# A nanobody against a putative Rhodobacterales flagellar protein

The starting design was a 126-residue nanobody that laid its CDR3 loop across a helical face of a putative flagellar protein from Rhodobacterales. All structures and binding outcomes here were computed, not measured.

Target sequence: MNSFAQAQRAYAPTQAPIKTARSTEYEVIARISHRMKRAMQQDDFPALAEALHENNKLWTTLAIDVGNPDNLLPDELRARIVYLADFTRQHSHKVMRKTETAVPLLEINAAILKGLKHEVSGK

Starting nanobody: QVQLVESGGGLVQAGDSLRLSCAASGRTLDDLVMAWFRQAPGKEREFVAAIRWSDGTTYYADSVRGRFTISKDNAKNTVNLRMNSLKSEDTAIYYCAAFFVDFDDDPREATSYLYWGQGTQVTVSS

Computed backbone of the complex, before any changes:
């Protein structure tokens, strides 16, 4: 443990131990997205169903997180995330019924990945 | 939500040149990799060329290197394929395709691509 980490710990004693790392969210979204894409393009329906379930869990977690009063994101962005989580759940049902492709879900995840890159990099 | 429409196909003689265009719409293209693939009768779809929109990086199949040139036109939102020194083996349906660069997939693999156009026929006679 370096002196910088010790100083930070000394001056920030109260933060709750649960934290959300943006780079971790990026990695999870990217991994799930690749699984959906691969399963869809290989016509592997069992793999696609598993990836859709993982994507729904991800979006449910995001929606719960923005519903937390301690979440500091702007209200407009929080509402957009809730909307996208609902869309994702509904669209996943259509994919499971084989009436739609997973492409719109991948488009949503690509947009989120782009936004996370800008937030992390400051660009 | 990206829509791709190819044009410029036709019948030409061996040795001729032809230019294909792919008009892209639906969103900003700066986060896309766009490509041309082709499929001859009885064969699998094969990679021809790709371009990353953001920086213009290009990729070519060995079979077309030196003869074909892929380029982009920001003003028209098009990707173009100039095909020189055409051979009978270049006869195929040519497809425009795109994927999001953020997924960091391989531009040479058809499975990387989410969006596909309807295709345009190129026929090169003896």
């Amino acid at each position: 443990m370096n002196s910088f980490a010790q100083a930070q710990r000394a001056y920030a004693p109260t933060q709750a131990p649960i934290k959300t790392a943006r780079s971790t969210e990026y990695e999870v979204i990217a991994r799930i997205s690749h699984r959906m894409k691969r399963a869809m393009q290989q016509d592997d329906f069992p793999a696609l169903a598993e990836a859709l379930h993982e994507n729904n869990k991800l979006w449910t977690t995001l929606a719960i997180d923005v519903g937390n009063p301690d979440n500091l994101l702007p209200d407009e962005l929080r509402a957009r995330i809730v909307y996208l989580a609902d869309f994702t759940r509904q669209h996943s049902h259509k994919v499971m019924r084989k009436t739609e492709t997973a492409v719109p879900l991948l488009e949503i995840n690509a947009a989120i990945l782009k936004g996370l890159k800008h937030e992390v990099s400051g660009k | 939500q990206v829509q791709l429409v190819e044009s410029g196909g036709g019948l030409v003689q061996a040795g001729d040149s032809l230019r294909l265009s792919c008009a892209a719409s639906g969103r900003t293209l700066d986060d896309l990799v766009m490509a041309w693939f082709r499929q001859a009768p009885g064969k699998e779809r094969e990679f021809v060329a790709a371009i990353r929109w953001s920086d213009g990086t290009t990729y070519y199949a060995d079979s077309v290197r030196g003869r074909f040139t892929i380029s982009k036109d920001n003003a028209k939102n098009t990707v173009n394929l100039r095909m020189n020194s055409l051979k009978s083996e270049d006869t195929a349906i040519y497809y425009c395709a795109a994927f999001f660069v953020d997924f960091d997939d391989d531009p040479r693999e058809a499975t990387s691509y989410l969006y596909w156009g309807q295709g345009t026929q190129v026929t090169v006679s003896s």

Numbering runs sequentially along each chain, not by an antibody scheme, and residues are the nanobody's unless marked as the target's.

F103 sat against target S33, L106, A110 and L113, flanked by F100 on target E107 and A110 and by L114 on target K37 and L106. D102 and D105 formed salt bridges with target K117 and K37, respectively. The backbone of residues 111 to 113 hydrogen-bonded to target K37 and Q41, and Y115 bonded to target E107.

## CDR3 along the target's H34 to Q41 helix

Round 1 combined D104P and L114I, and in silico affinity improved greatly over the starting design. D104 had made no lasting contact, whereas the backbone of P104 hydrogen-bonded to target H34. I114 kept target K37 but lost target L106, and D105 gained a salt bridge to target R38. Proline restricts the backbone and may have set the loop in a useful shape, though this round could not separate the mutations. Both were carried forward.

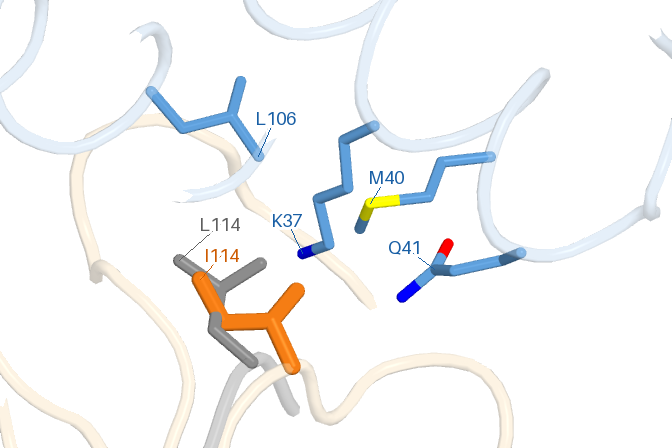
L114I beside target K37, M40, Q41 and L106, with the old side chain gray, the new one orange and target residues blue. In every panel, a dashed line is a polar contact in that particular model; a bond that most other predictions lack is treated as absent in the text.

Round 2 made P104D and T111E, and predicted binding fell far below the incumbent's. Position 111 went from grazing target Q41 to bonding with it through the backbone. However, the bond from 104 to target H34 disappeared, as did the bridge from D105 to target R38.

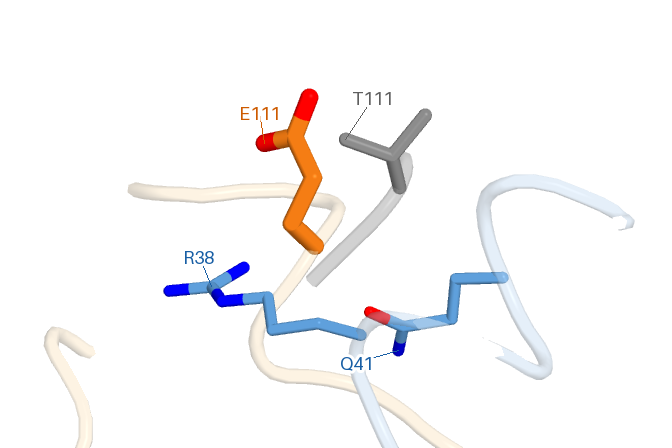
T111E with target R38 and Q41.

Round 3 paired F103L with T111L, which improved modelled binding. L103 kept the phenylalanine's contacts with target S33, L106, A110 and L113 while giving up target K37, so an aromatic ring seemed unnecessary on this mostly nonpolar patch. L111 gained a backbone bond to target Q41, and D31 replaced D30 as the partner of target K114. Neither mutation could be credited alone, and the pair entered the incumbent.

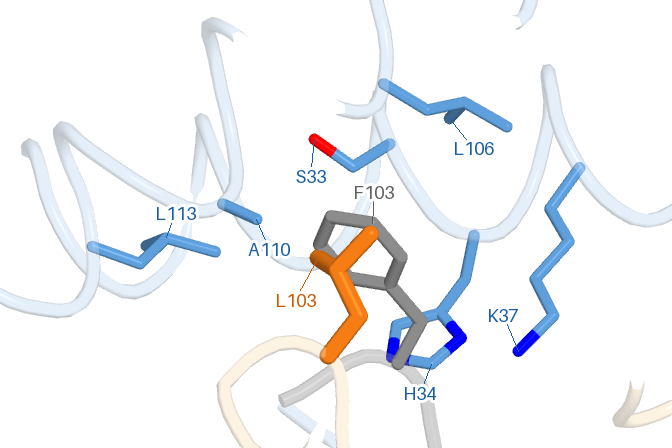
F103L among target S33, K37, L106, A110 and L113.

With P104D alone in round 4, predicted binding was much weaker than the incumbent's. Where the proline had bonded to target H34, the aspartate variant could not be placed reliably at all. This isolated the importance of position 104, plausibly as a constraint on loop shape.

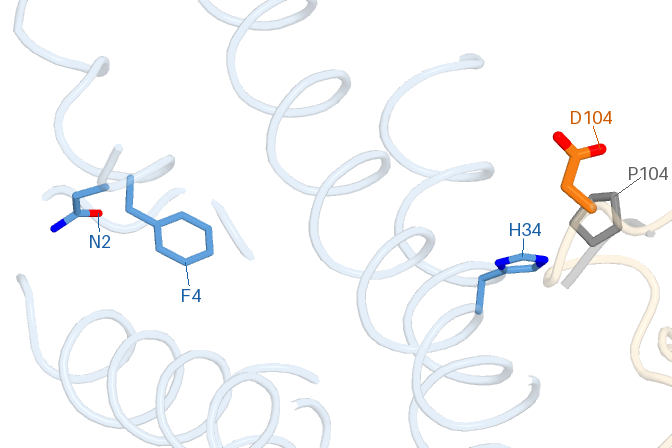
P104D near target N2, F4 and H34.

## The nonpolar patch and the surrounding loop

Round 5 tried F100A with L103D, and computed affinity declined steeply. The old side chains had together covered target L106, E107, A110 and L113, and the variant had no dependable binding geometry. Trimming one hydrophobic group while putting a charge in place of another probably undermined that packing.

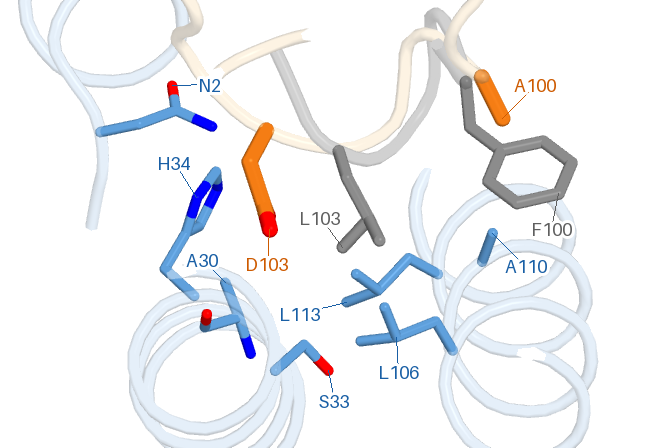
F100A and L103D overlaid on the earlier pose, with target S33, L106, A110 and L113.

When round 6 made Y113T and I114Q, predicted binding went down sharply. Y113 had supplied a backbone bond to target Q41, and I114 had leaned on target K37. No trustworthy complex emerged, so I can only suggest that glutamine suited the lysine's aliphatic stem poorly or that threonine disturbed the backbone.

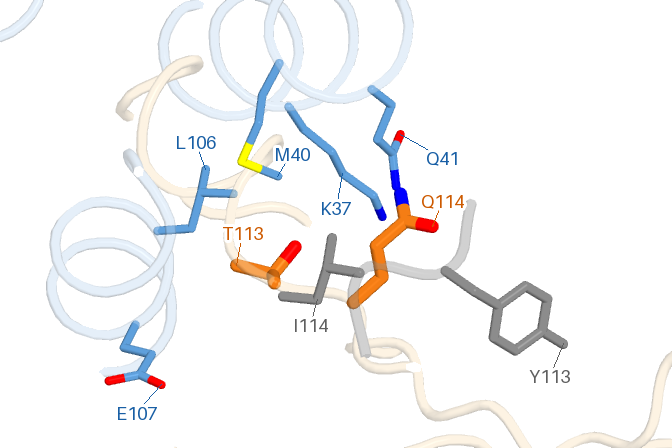
Y113T and I114Q superimposed on the earlier pose, with target K37, M40, Q41 and L106.

In round 7, L103F with P104D greatly reduced modelled binding. F103 regained target K37 and D105 found a hydrogen bond to target H34, but D104 had no stable partner. Restoring the ring did not make up for losing the proline.

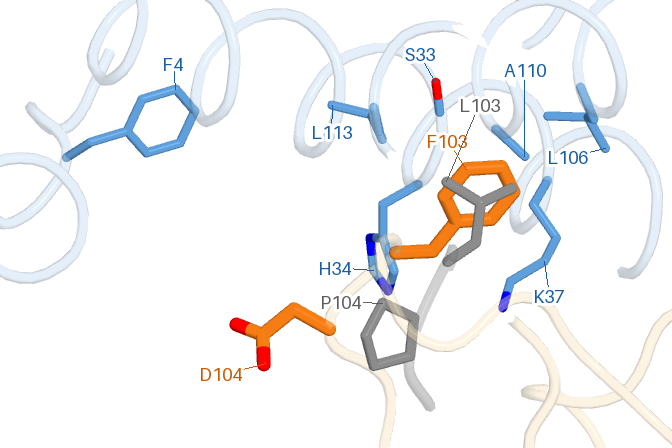
L103F and P104D with target S33, H34, K37, L106 and L113.

With F99R and L103I in round 8, binding was expected to be far weaker. F99 had only brushed target K37, while L103 had been central to the patch, and the variant's placement was uncertain. Arginine near a lysine could be repulsive, and a β-branched isoleucine might fit poorly, but neither was tested alone.

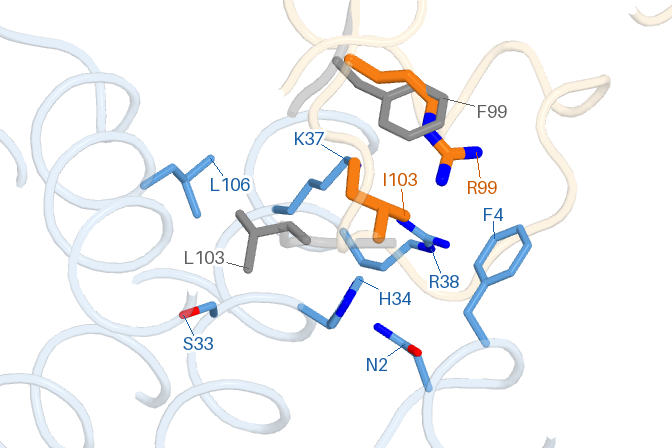
F99R and L103I laid onto the earlier pose, with target S33, H34, K37, R38 and L106.

Round 9 introduced P104Y, and in silico affinity declined relative to the incumbent. The tyrosine only skimmed target Y26, H34 and K117, without the proline's backbone bond. D105 settled against target K37, while L103 left target S33. Extra bulk apparently could not substitute for proline's geometry.

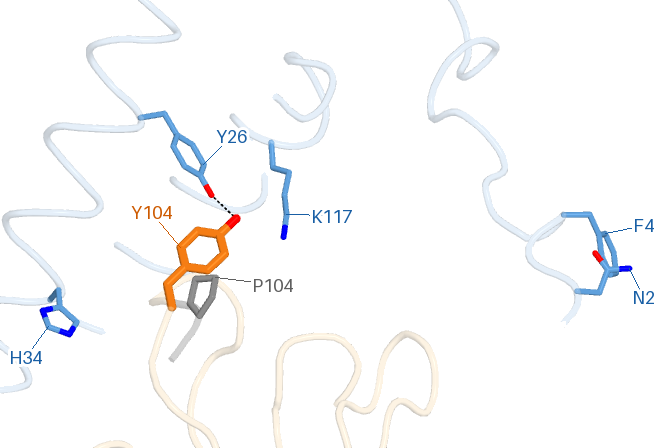
P104Y with target Y26, H34 and K117.

Round 10 made S112Y, and predicted binding dropped a long way. The serine's backbone had bonded to target K37, and the variant gave no credible arrangement to inspect. A large ring may simply not fit where the main chain approaches the helix so closely.

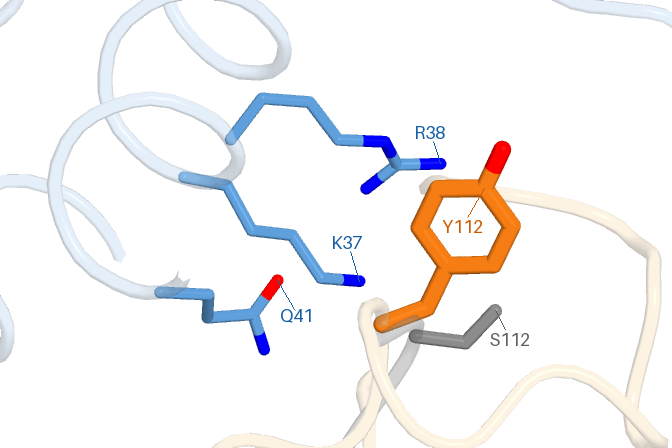
S112Y overlaid on the earlier pose, with target K37, R38 and Q41.

Round 11 combined P104K and L111T, which cut computed binding heavily. T111 kept the backbone bond to target Q41, but K104 lay against target Y26 instead of bonding to target H34. L103 lost target L106, and D105 lost target R38. Given the other replacements at 104, I suspect the missing proline more than the threonine.

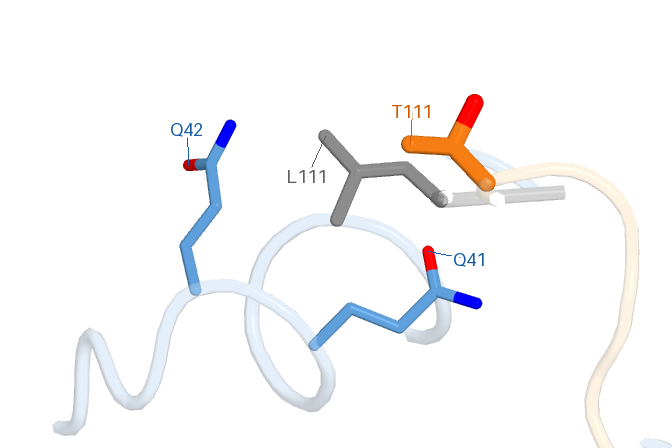
L111T beside target Q41 and Q42.

## Along the target's V103 to K117 stretch

With D102T in round 12, modelled binding was weaker than the incumbent's. Threonine stayed against target K114 and hydrogen-bonded to the backbone of target A110, but gave up the salt bridge to target K117. A neutral group seemed a poor exchange for an acid near these lysines.

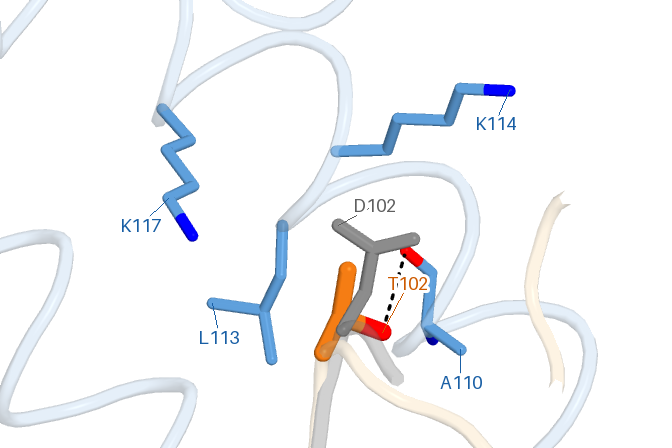
D102T with target A110, L113, K114 and K117.

Round 13 tested Y115K, and in silico affinity declined severely. Lysine still touched target V103 but lost the hydrogen bond to target E107 and formed no salt bridge in return. New packing by F100 and L103 did not compensate.

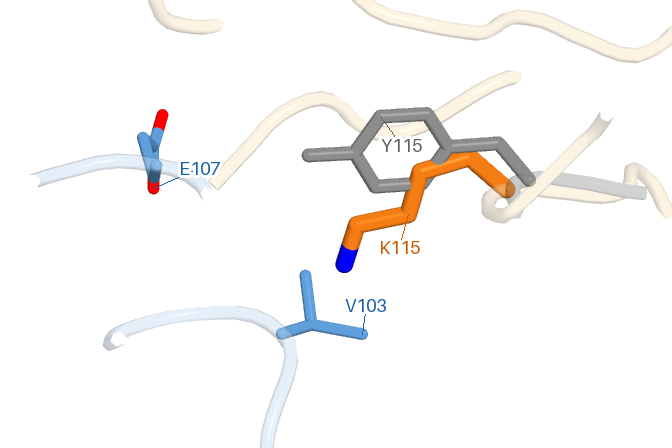
Y115K with target V103 and E107.

Round 14 made D102E and P104D, and predicted binding went far down. E102 lay along target A110, L113 and K114 without bridging to target K117, and D104 again lacked the bond to target H34. Because P104D had been so damaging alone, this said little about the glutamate.

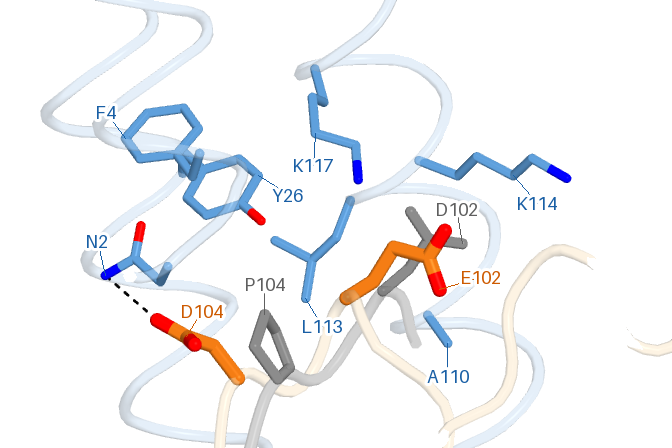
D102E and P104D with target Y26, A110, L113, K114 and K117.

In round 15, Y115N greatly reduced computed binding. Asparagine kept a hydrogen bond to target E107 but no longer reached target V103. Q1 and V2 gained backbone bonds to target E107, while those from P104 to target H34 and Y113 to target Q41 vanished. Together with Y115K, this suggested that tyrosine served by packing and hydrogen bonding at once.

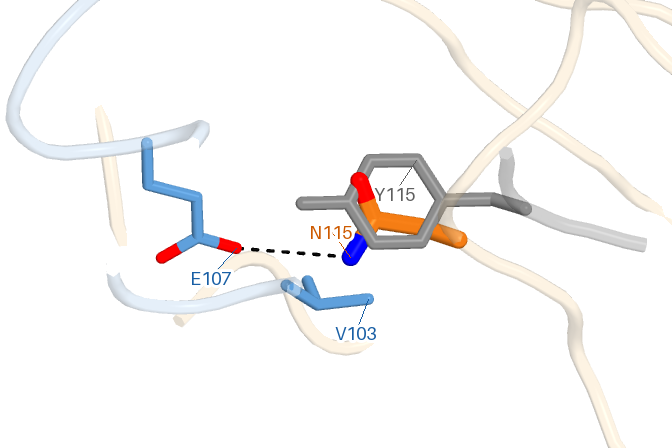
Y115N beside target V103 and E107.

With F100L in round 16, predicted binding was stronger than the incumbent's, and the mutation was kept. Leucine rested on target E107 and A110 just as phenylalanine had, and L103 lost its touch on target S33. The contacts did not explain the gain.

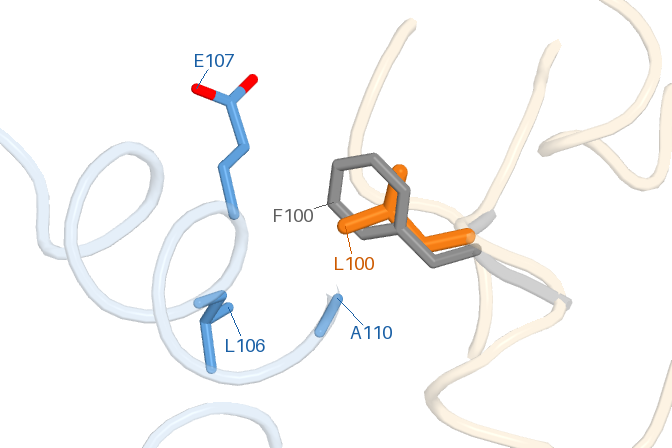
F100L with target L106, E107 and A110.

## The interface as a whole

The round 16 design was the best overall, carrying F100L, F103L, D104P, T111L and L114I. Its interface was modelled with confidence, and it was predicted to bind far better than the start.

Final nanobody: QVQLVESGGGLVQAGDSLRLSCAASGRTLDDLVMAWFRQAPGKEREFVAAIRWSDGTTYYADSVRGRFTISKDNAKNTVNLRMNSLKSEDTAIYYCAAFLVDLPDDPREALSYIYWGQGTQVTVSS

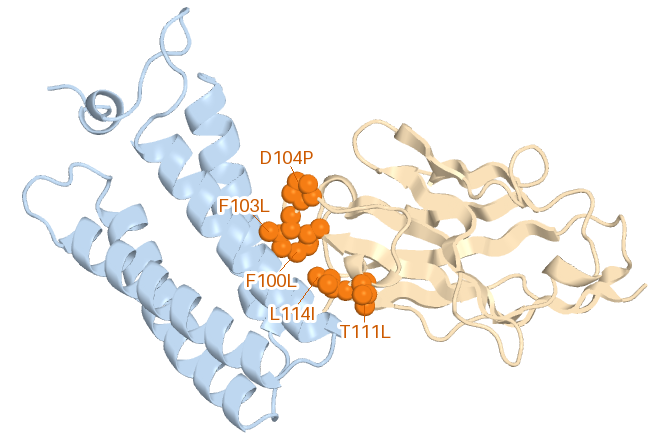
The final complex, with the target pale blue, the nanobody pale orange and side chains that differ from the start as orange spheres.

The predictions favored aliphatic side chains at the center of the site: L100 and L103 around target A110, and I114 against target K37, M40 and L106. Of these, only L100 was shown to help on its own. The clearest preference was for proline at 104, with its backbone bonded to target H34.

Around that center, the favored design met basic residues with acids, D105 pairing with target K37 and R38, and D31 with target K114. Aspartate was preferred to threonine at 102, although its bridge to target K117 was absent from the final model. Residues 111 to 113 held target K37 and Q41 through their backbone, and Y115 spanned target V103 and E107.

The predictions argued against replacing P104, putting a bulky ring at 112, or exchanging Y115 for a residue that does only half its job. Less directly, since those mutations came in pairs, they also disfavored charge at 99 or 103, β-branching at 103 or 113, alanine at 100 and a polar side chain at 114.